Interviewer: The target is an EIF-2-alpha kinase GCN2-like protein from the obscura group, with this sequence: MNSESIEVLSESIRNSEFHAIGLLGFRTVVLQSQPTLKLEVTVRSSNYDQVATKDPRIGCKLIFTYTDMYPHLLPKISLKAKMNFPDMFEIKMQEEFRRIRRLNRGTQFILSIVTRAKDMMDQMVRKLKRKMEATMAAEELDVL

The starting design is a 90-residue minibinder: MKVKQSEINEIEDQGLLGRQRLVVAVVLAEARGETPEDVYARIQGKTGRELVELLKKHLSPEEFQEALATLKELYKEGEEAQRKYDAEDQ

Structure prediction before any mutation:
């Protein structure tokens, strides 16, 4: 058994997933190559670039810290630069990340994480928009 | 060194995770003249038993025993790495 072939395959899987994340439009940065790979992926709600929107824009940076035993041990995930996170949102995201980790068999892990995080942010934006609209409607009734 | 049947059963029950699946992919790809990446993608939905059966089907008895010994060793290394990983999260 050639251990070099195993490491080549491991790097190939990692690089393919990183490339796919970039093709989907996520900003990606390699923070560290040694002693283990550390990647930063910026995730933002779909409304982030809308110029005149008053809707909340949600975003963060996900830091994936790889291990010596990738893909046996999947990368650790930390959040940085959180923007407009409502109460409990990070906790709910981390719970979802743990679910994805439990179901994952060593492929497309970080792709699954970033895409799910964006979806959760978009869902939260819609929720916050509805809450703001309800508050404004209640205030108009008070004037009457 | 010969891997006993009871150890083969343990390997099957473990489900073959992470780096064990990399080994299976590399070994099967070599035996079948395929690319390791393609094999790796193809085996992700398979159980540990199915993977051991594929190894037995496509490898000589000597190659099969060598593959099993490698998978056994990787399991031990994985358990140690998991303990270190869990301790770092404390």
């Amino acid at each position: 058994m050639n251990s070099e072939s195993i490491e080549v395959l491991s790097e190939s899987i990692r690089n393919s997933e990183f490339h796919a994340i970039g093709l989907l439009g996520f900003r990606t940065v390699v923070l560290q190559s040694q002693p283990t790979l550390k990647l930063e992926v910026t995730v933002r709600s779909s409304n982030y670039d809308q110029v005149a929107t008053k809707d909340p824009r949600i975003g963060c940076k996900l830091i994936f810290t790889y291990t010596d035993m990738y893909p046996h041990l999947l990368p650790k995930i930390s959040l940085k630069a959180k923007m407009n996170f409502p109460d409990m949102f990070e906790i709910k995201m981390q719970e979802e990340f743990r679910r994805i980790r439990r179901l994952n068999r060593g492929t497309q892990f970080i792709l699954s994480i970033v895409t799910r995080a964006k979806d959760m942010m978009d869902q939260m934006v819609r929720k916050l928009k509805r809450k703001m609209e309800a508050t404004m409607a209640a205030e108009e009734l008070d004037v009457l | 060194m010969k891997v006993k049947q009871s150890e083969i059963n343990e390997i099957e029950d473990q489900g073959l995770l992470g780096r064990q699946r990399l080994v299976v992919a590399v070994v099967l790809a070599e035996a079948r003249g395929e690319t390791p990446e393609d094999v790796y993608a193809r085996i992700q939905g398979k159980t540990g038993r199915e993977l051991v059966e594929l190894l037995k089907k496509h490898l000589s008895p000597e190659e099969f025993q060598e593959a099993l010994a490698t998978l056994k060793e990787l399991y031990k290394e994985g358990e140690e790495a998991q303990r270190k990983y869990d301790a770092e999260d404390q």

Where do they meet?

Designer: The target offers a helix carrying I6, E7, L9, S12 and I13, a stretch from T67 to K76, and a loop around G106. Binder L22, V23, V26 and Y40 cover the helix's hydrophobic side chains, while binder R19 reaches between target E7 and Y70. The binder's tail lies by target K76. Every structure and outcome here is a computed view of the interface, with no laboratory measurement behind it.

Interviewer: Each mutant is built on the best binder so far, the template. Does L22T, P36V, E37F and E66S together enhance affinity?

Designer: Binder L22 sits against target I6, L9, S10 and P71. Binder P36 and E37 touch target L9, and E37 and E66 hydrogen-bond to target S12 and the M1 backbone, respectively. Predicted affinity is greatly diminished, and no reliable pose emerges. Disturbing so much of the packing around target L9 may be responsible.

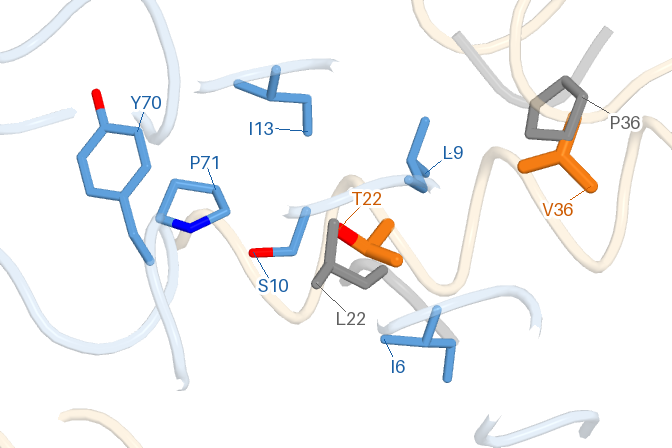
Binder L22T and P36V near target I6, L9 and P71, with old side chains gray, new ones orange and target residues blue. The close-ups each come from a single predicted structure, whose polar contacts are dashed; the description keeps to bonds found in a majority of the models.

Interviewer: After Q82G and E88L, does the binder attach better?

Designer: Q82 rests on target L73, and E88 forms a salt bridge with target K76. The mutant is predicted to attach less well. Its placement is uncertain, but both contacts are probably lost, and glycine may loosen the binder's fifth helix.

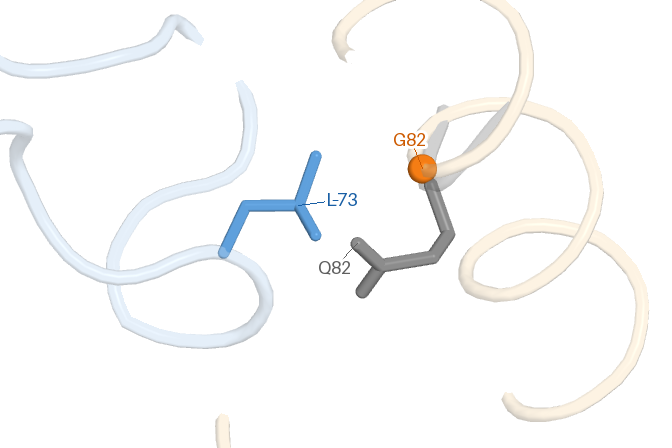
Binder Q82G beside target L73.

Interviewer: What is the net effect of G18F, L22Q, E77S and Y85L?

Designer: G18 grazes target P71 and H72, E77 grazes target M69, and L22 covers the hydrophobic patch. Y85 touches target T67, L73 and K76 and hydrogen-bonds to R101. The prediction is a net loss in binding, without a dependable pose. Polar glutamine on the patch or crowding from phenylalanine could each contribute.

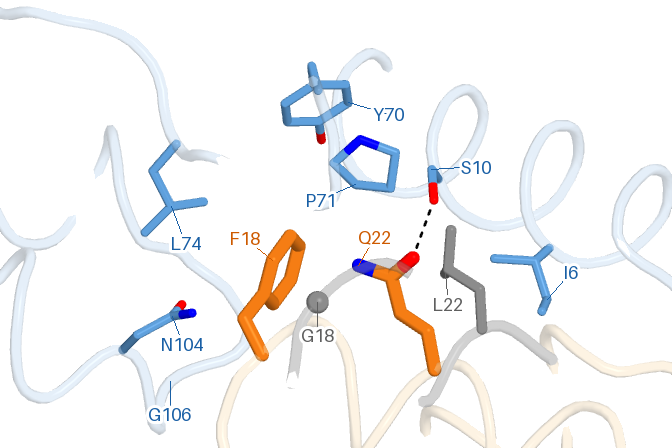
Binder L22Q and G18F near target I6, S10, Y70 and P71.

Interviewer: Do Y40W and Q44K enhance affinity?

Designer: Y40 lies against target L9 and I13 and hydrogen-bonds to the G106 backbone, while Q44 touches target T107. Predicted affinity is comparable, so the template stays. Tryptophan covers target I13, G106 and T107, and lysine still reaches T107. Binder R21 gains target R105, but R19 loses target M69 and V26 loses target L9. The new packing may offset the lost contacts.

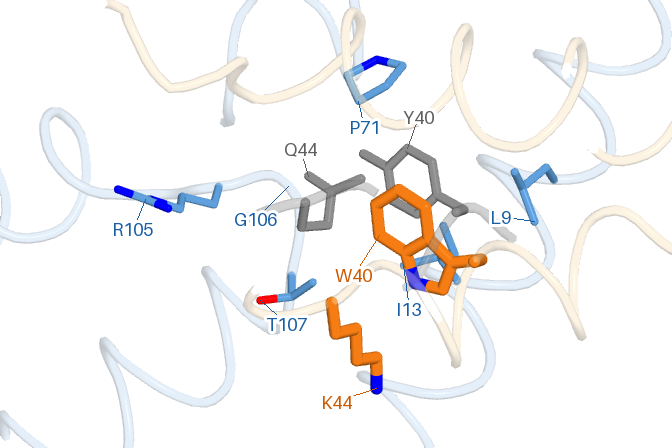
Binder Y40W and Q44K near target I13, G106 and T107.

Interviewer: With L17S, V26M, E37M and E66V, does it attach better?

Designer: L17 bonds through its backbone to target H72, and V26 touches target S5, I6 and L9. The glutamates hydrogen-bond to target S12 and M1. It is expected to attach far less well, and no clear pose forms. The glutamates' replacements cannot make those side-chain bonds, which may matter, though no mutation is isolated.

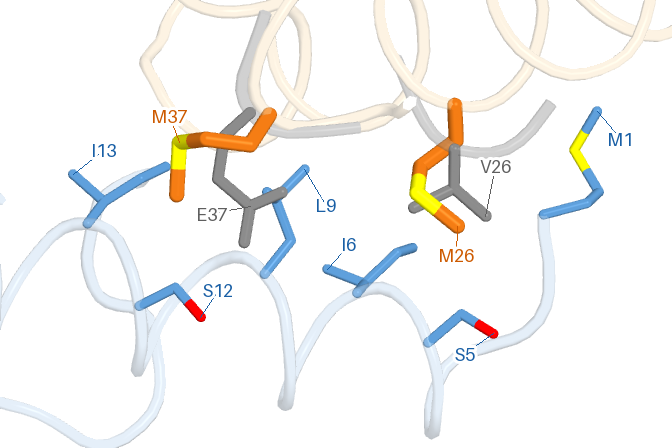
Binder V26M and E37M near target S5, I6, L9 and S12.

Interviewer: What is the net effect of V26I, E30L, T70V and E88S?

Designer: V26 sits on the target helix, T70 touches target M1, E88 pairs with target K76, and E30 has no lasting partner. No net effect on binding is predicted, and the template stays. Isoleucine keeps valine's contacts and adds target M1, while L30 and V70 make no stable contact. S88 only brushes target K76, and Y40 loses target L9. The E88 salt bridge seems dispensable in this combination.

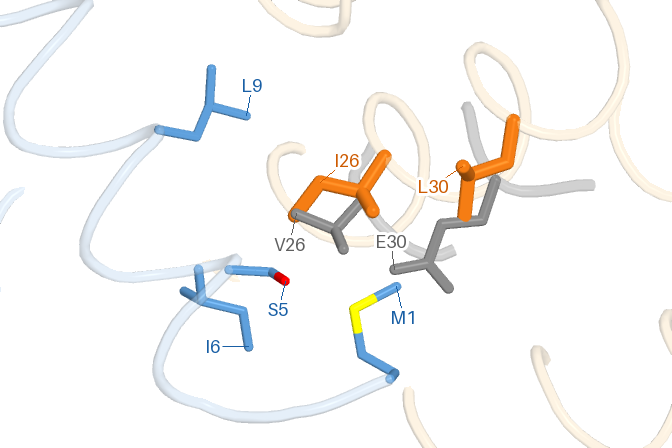
Binder V26I and E30L with target M1, S5, I6 and L9.

Interviewer: Does the mutant with R19Q and Y40V show enhanced affinity?

Designer: R19 forms a salt bridge with target E7, lies against M69 and H72, and hydrogen-bonds to the Y70 backbone. Binder Y40 spans target L9, I13 and G106. Computed affinity is sharply diminished, with no trustworthy pose. Glutamine lacks arginine's charge and valine lacks tyrosine's reach, so either change could remove an anchor.

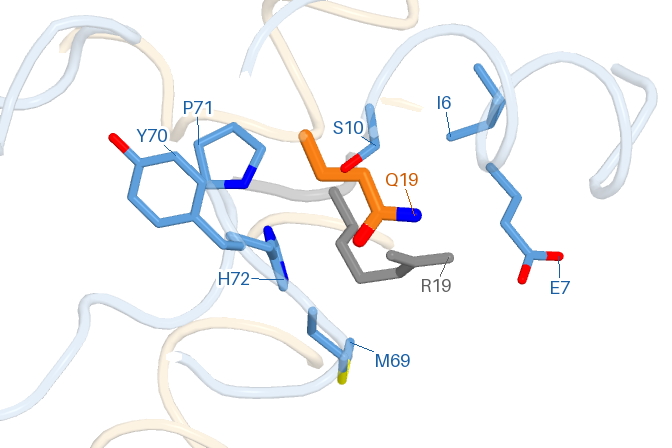
Binder R19Q among target E7, M69, Y70 and H72.

Interviewer: Does it attach better after R19Y and E37N?

Designer: R19 links target E7 to the Y70 loop, and E37 contacts target L9 and S12. It is modelled as attaching much less well, and its position is unresolved. Tyrosine cannot replace the salt bridge, and the shorter asparagine may miss target S12.

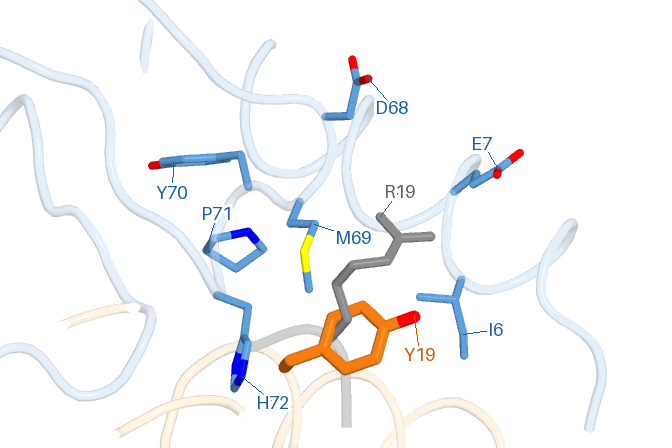
Binder R19Y near target E7, D68, Y70 and H72.

Interviewer: What do R21L, E30T, Q44N and Q82F do to binding overall?

Designer: R21 skims target R105, Q44 touches target T107, Q82 touches target L73, and E30 has no regular contact. A net loss is predicted. Without a reliable pose, these peripheral contacts don't reveal the cause.

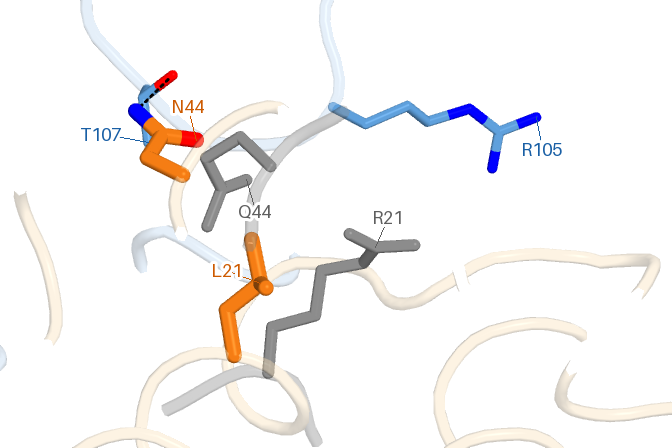
Binder Q44N and R21L near target R105 and T107.

Interviewer: Do L17H and V23Y enhance affinity?

Designer: L17 makes its backbone hydrogen bond to target H72, and V23 touches target M1 and I6. Predicted affinity is greatly enhanced, and this mutant becomes the template. H17 now rests against target H72, and Y23 against target N2 and I6. Binder G78 gains a backbone hydrogen bond to target H72, and Y85 bonds to the backbone of target L74, although V26 loses target I6 and V27 loses target M1. The rings plausibly fill the interface better, but neither can take the credit alone.

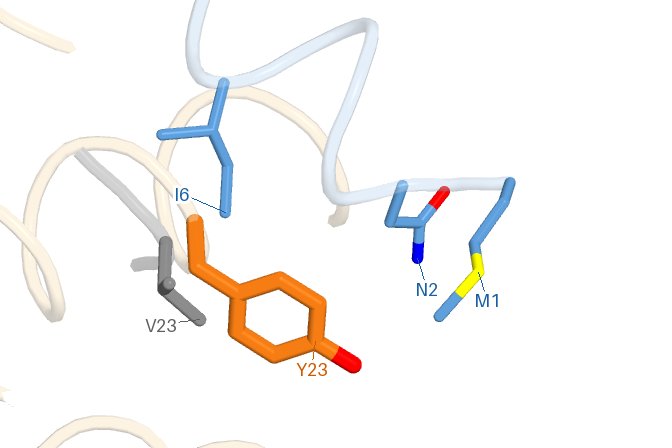
Binder V23Y beside target M1, N2 and I6.

Interviewer: On that template, do E77R, A81G, Y85I and E88Q make it attach better?

Designer: A81 touches target M69, which E77 only grazes. Y85 contacts target T67 and L73 and hydrogen-bonds to target L74, K76 and R101, while E88 pairs with target K76. The mutant is predicted to attach far less well. R77 gains a salt bridge to target D68, but G81 loses contact, I85 keeps only target T67, and Q88 hardly reaches target K76. The binder shifts, costing R19 its bond to target Y70 and L22 its contact with target P71. The new contacts apparently cannot repay those losses.

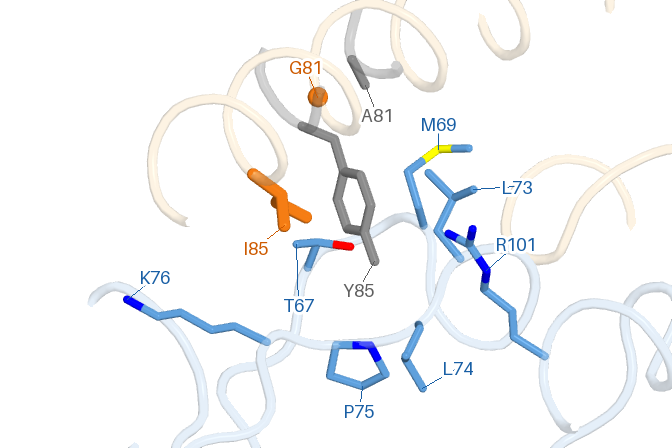
Binder Y85I and A81G near target T67, M69, L73 and K76.

Interviewer: What is the net effect of V27I and L74T?

Designer: Binder V27 and L74 lightly touch target N2 and I6, respectively. The computed result is a net loss in binding. Neither replacement holds a contact, though binder T70 picks up target M1. Such small changes explain little, but threonine might weaken the binder's own helix.

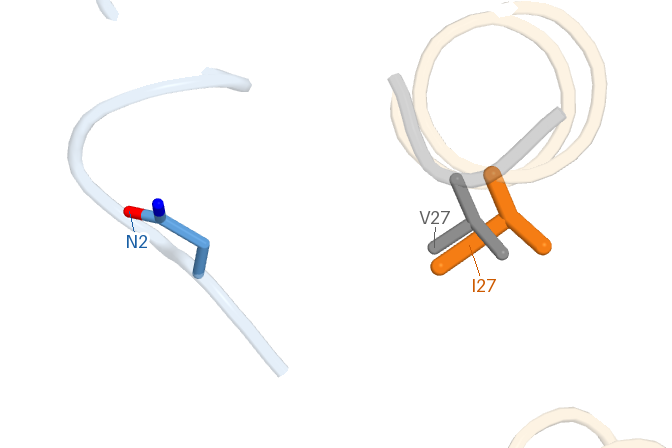
Binder V27I near target N2.

Interviewer: Is affinity enhanced by L74Y and D89N?

Designer: Binder L74 sits at the edge of target I6, and D89 forms a salt bridge with target K76. Predicted affinity is diminished. Y74 and V26 now pack against target I6, while N89 scarcely meets target K76. H17 loses target H72, and R19 loses target M69 and the Y70 backbone bond. The larger ring may gain local packing at the expense of the grip on that loop, though the lost charge could also count.

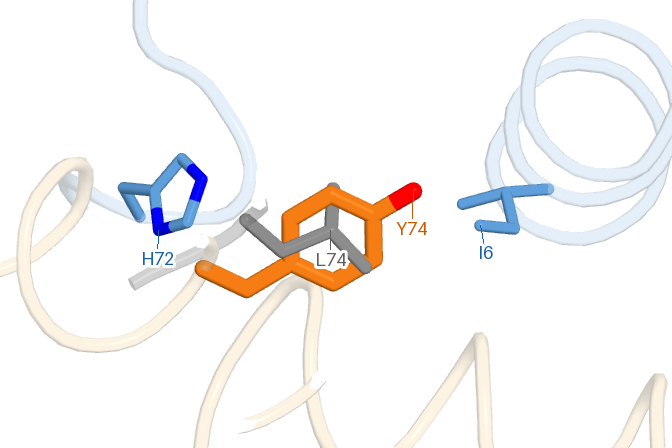
Binder L74Y with target I6 and H72.

Interviewer: After L22V, Y75R, Q82E and D89F, does it attach better?

Designer: L22 covers target I6, L9, S10 and P71, and Y75 has no consistent partner. Q82 only brushes target H72 and L73 in this template, and D89 pairs with target K76. It is predicted to attach better, so all four mutations join the template. V22 keeps all but target S10, R75 stays unengaged, and E82 hydrogen-bonds to target H72. F89 lies against target T65, T67, P75 and K76, its backbone bonding to target L74 and R101. Binder Y85 gives up its bonds to those two for one to target D68. Broader tail packing and the H72 bond may outweigh the salt bridge, but their shares are unknown.

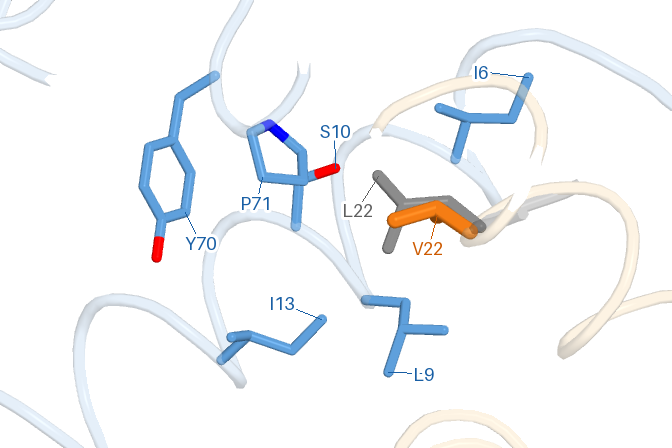
Binder L22V near target I6, L9, S10 and P71.

Interviewer: What is the net effect of adding R19E and E37L?

Designer: R19 pairs with target E7 and holds M69, Y70 and H72, while E37 contacts target L9 and S12. A large net loss in binding is predicted, with no credible pose. Glutamate at 19 would probably repel target E7, and leucine's side chain cannot hydrogen-bond to target S12.

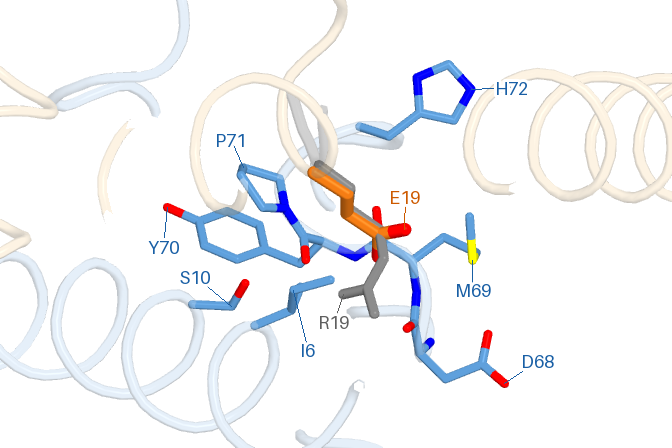
Binder R19E, laid onto the template's pose, near target D68, M69, Y70 and H72.

Interviewer: Do H17L, G18F, V22I and D86Y enhance affinity?

Designer: H17 rests on target H72, G18 grazes target P71 and H72, and V22 covers target I6, L9 and P71. D86 has no stable contact. Expected affinity is greatly diminished, and the pose is uncertain. Both mutants containing G18F fare poorly, suggesting little room there, though losing the histidine could also matter.

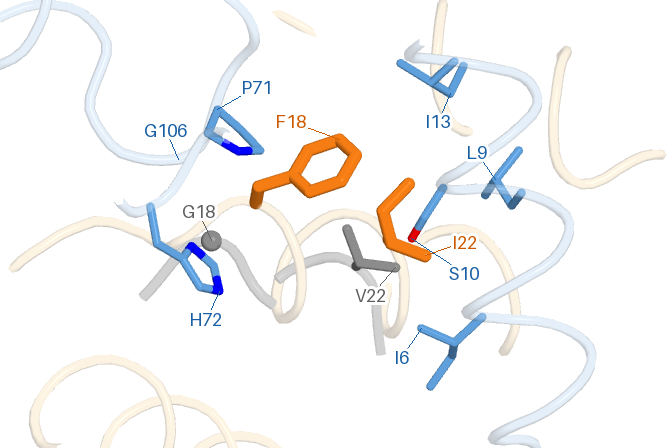
Binder V22I and G18F near target I6, L9, P71 and H72.

Interviewer: Which design comes out best?

Designer: The one carrying L17H, L22V, V23Y, Y75R, Q82E and D89F. Its interface is confidently modelled, and its predicted binding is far better than the starting design's: MKVKQSEINEIEDQGLHGRQRVYVAVVLAEARGETPEDVYARIQGKTGRELVELLKKHLSPEEFQEALATLKELRKEGEEAERKYDAEFQ

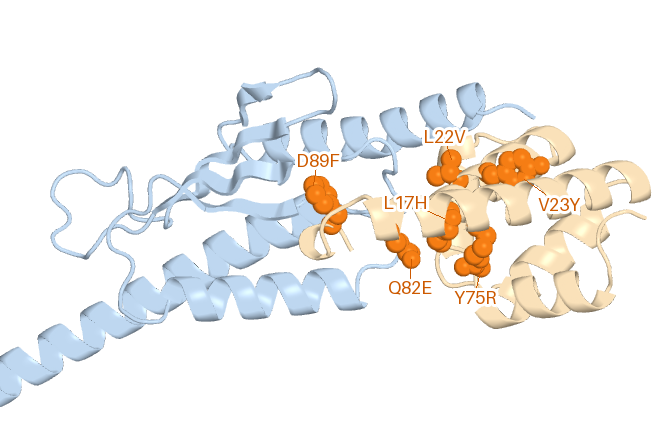
The whole final complex, with the target pale blue, the binder pale orange and side chains that differ from the start as orange spheres.

Interviewer: What does this target want from a binder?

Designer: The mutations all come in groups, so single-position lessons are inferences. The predictions favor arginine at binder position 19, joining target E7 to the Y70 backbone, and glutamate at 37 for target S12. Over target I6, L9 and I13, they favor aliphatic side chains at 22 and 26, tyrosine at 23 and an aromatic ring at 40. Target H72 appears to suit histidine at 17 and glutamate at 82, while the surface around target T67 suits tyrosine at 85 and phenylalanine at 89.

They disfavor mutants that replace binder R19 or E37, put bulk at 18 or a polar side chain at 22, swap leucine at 74 for threonine or tyrosine, or remove the ring at 85.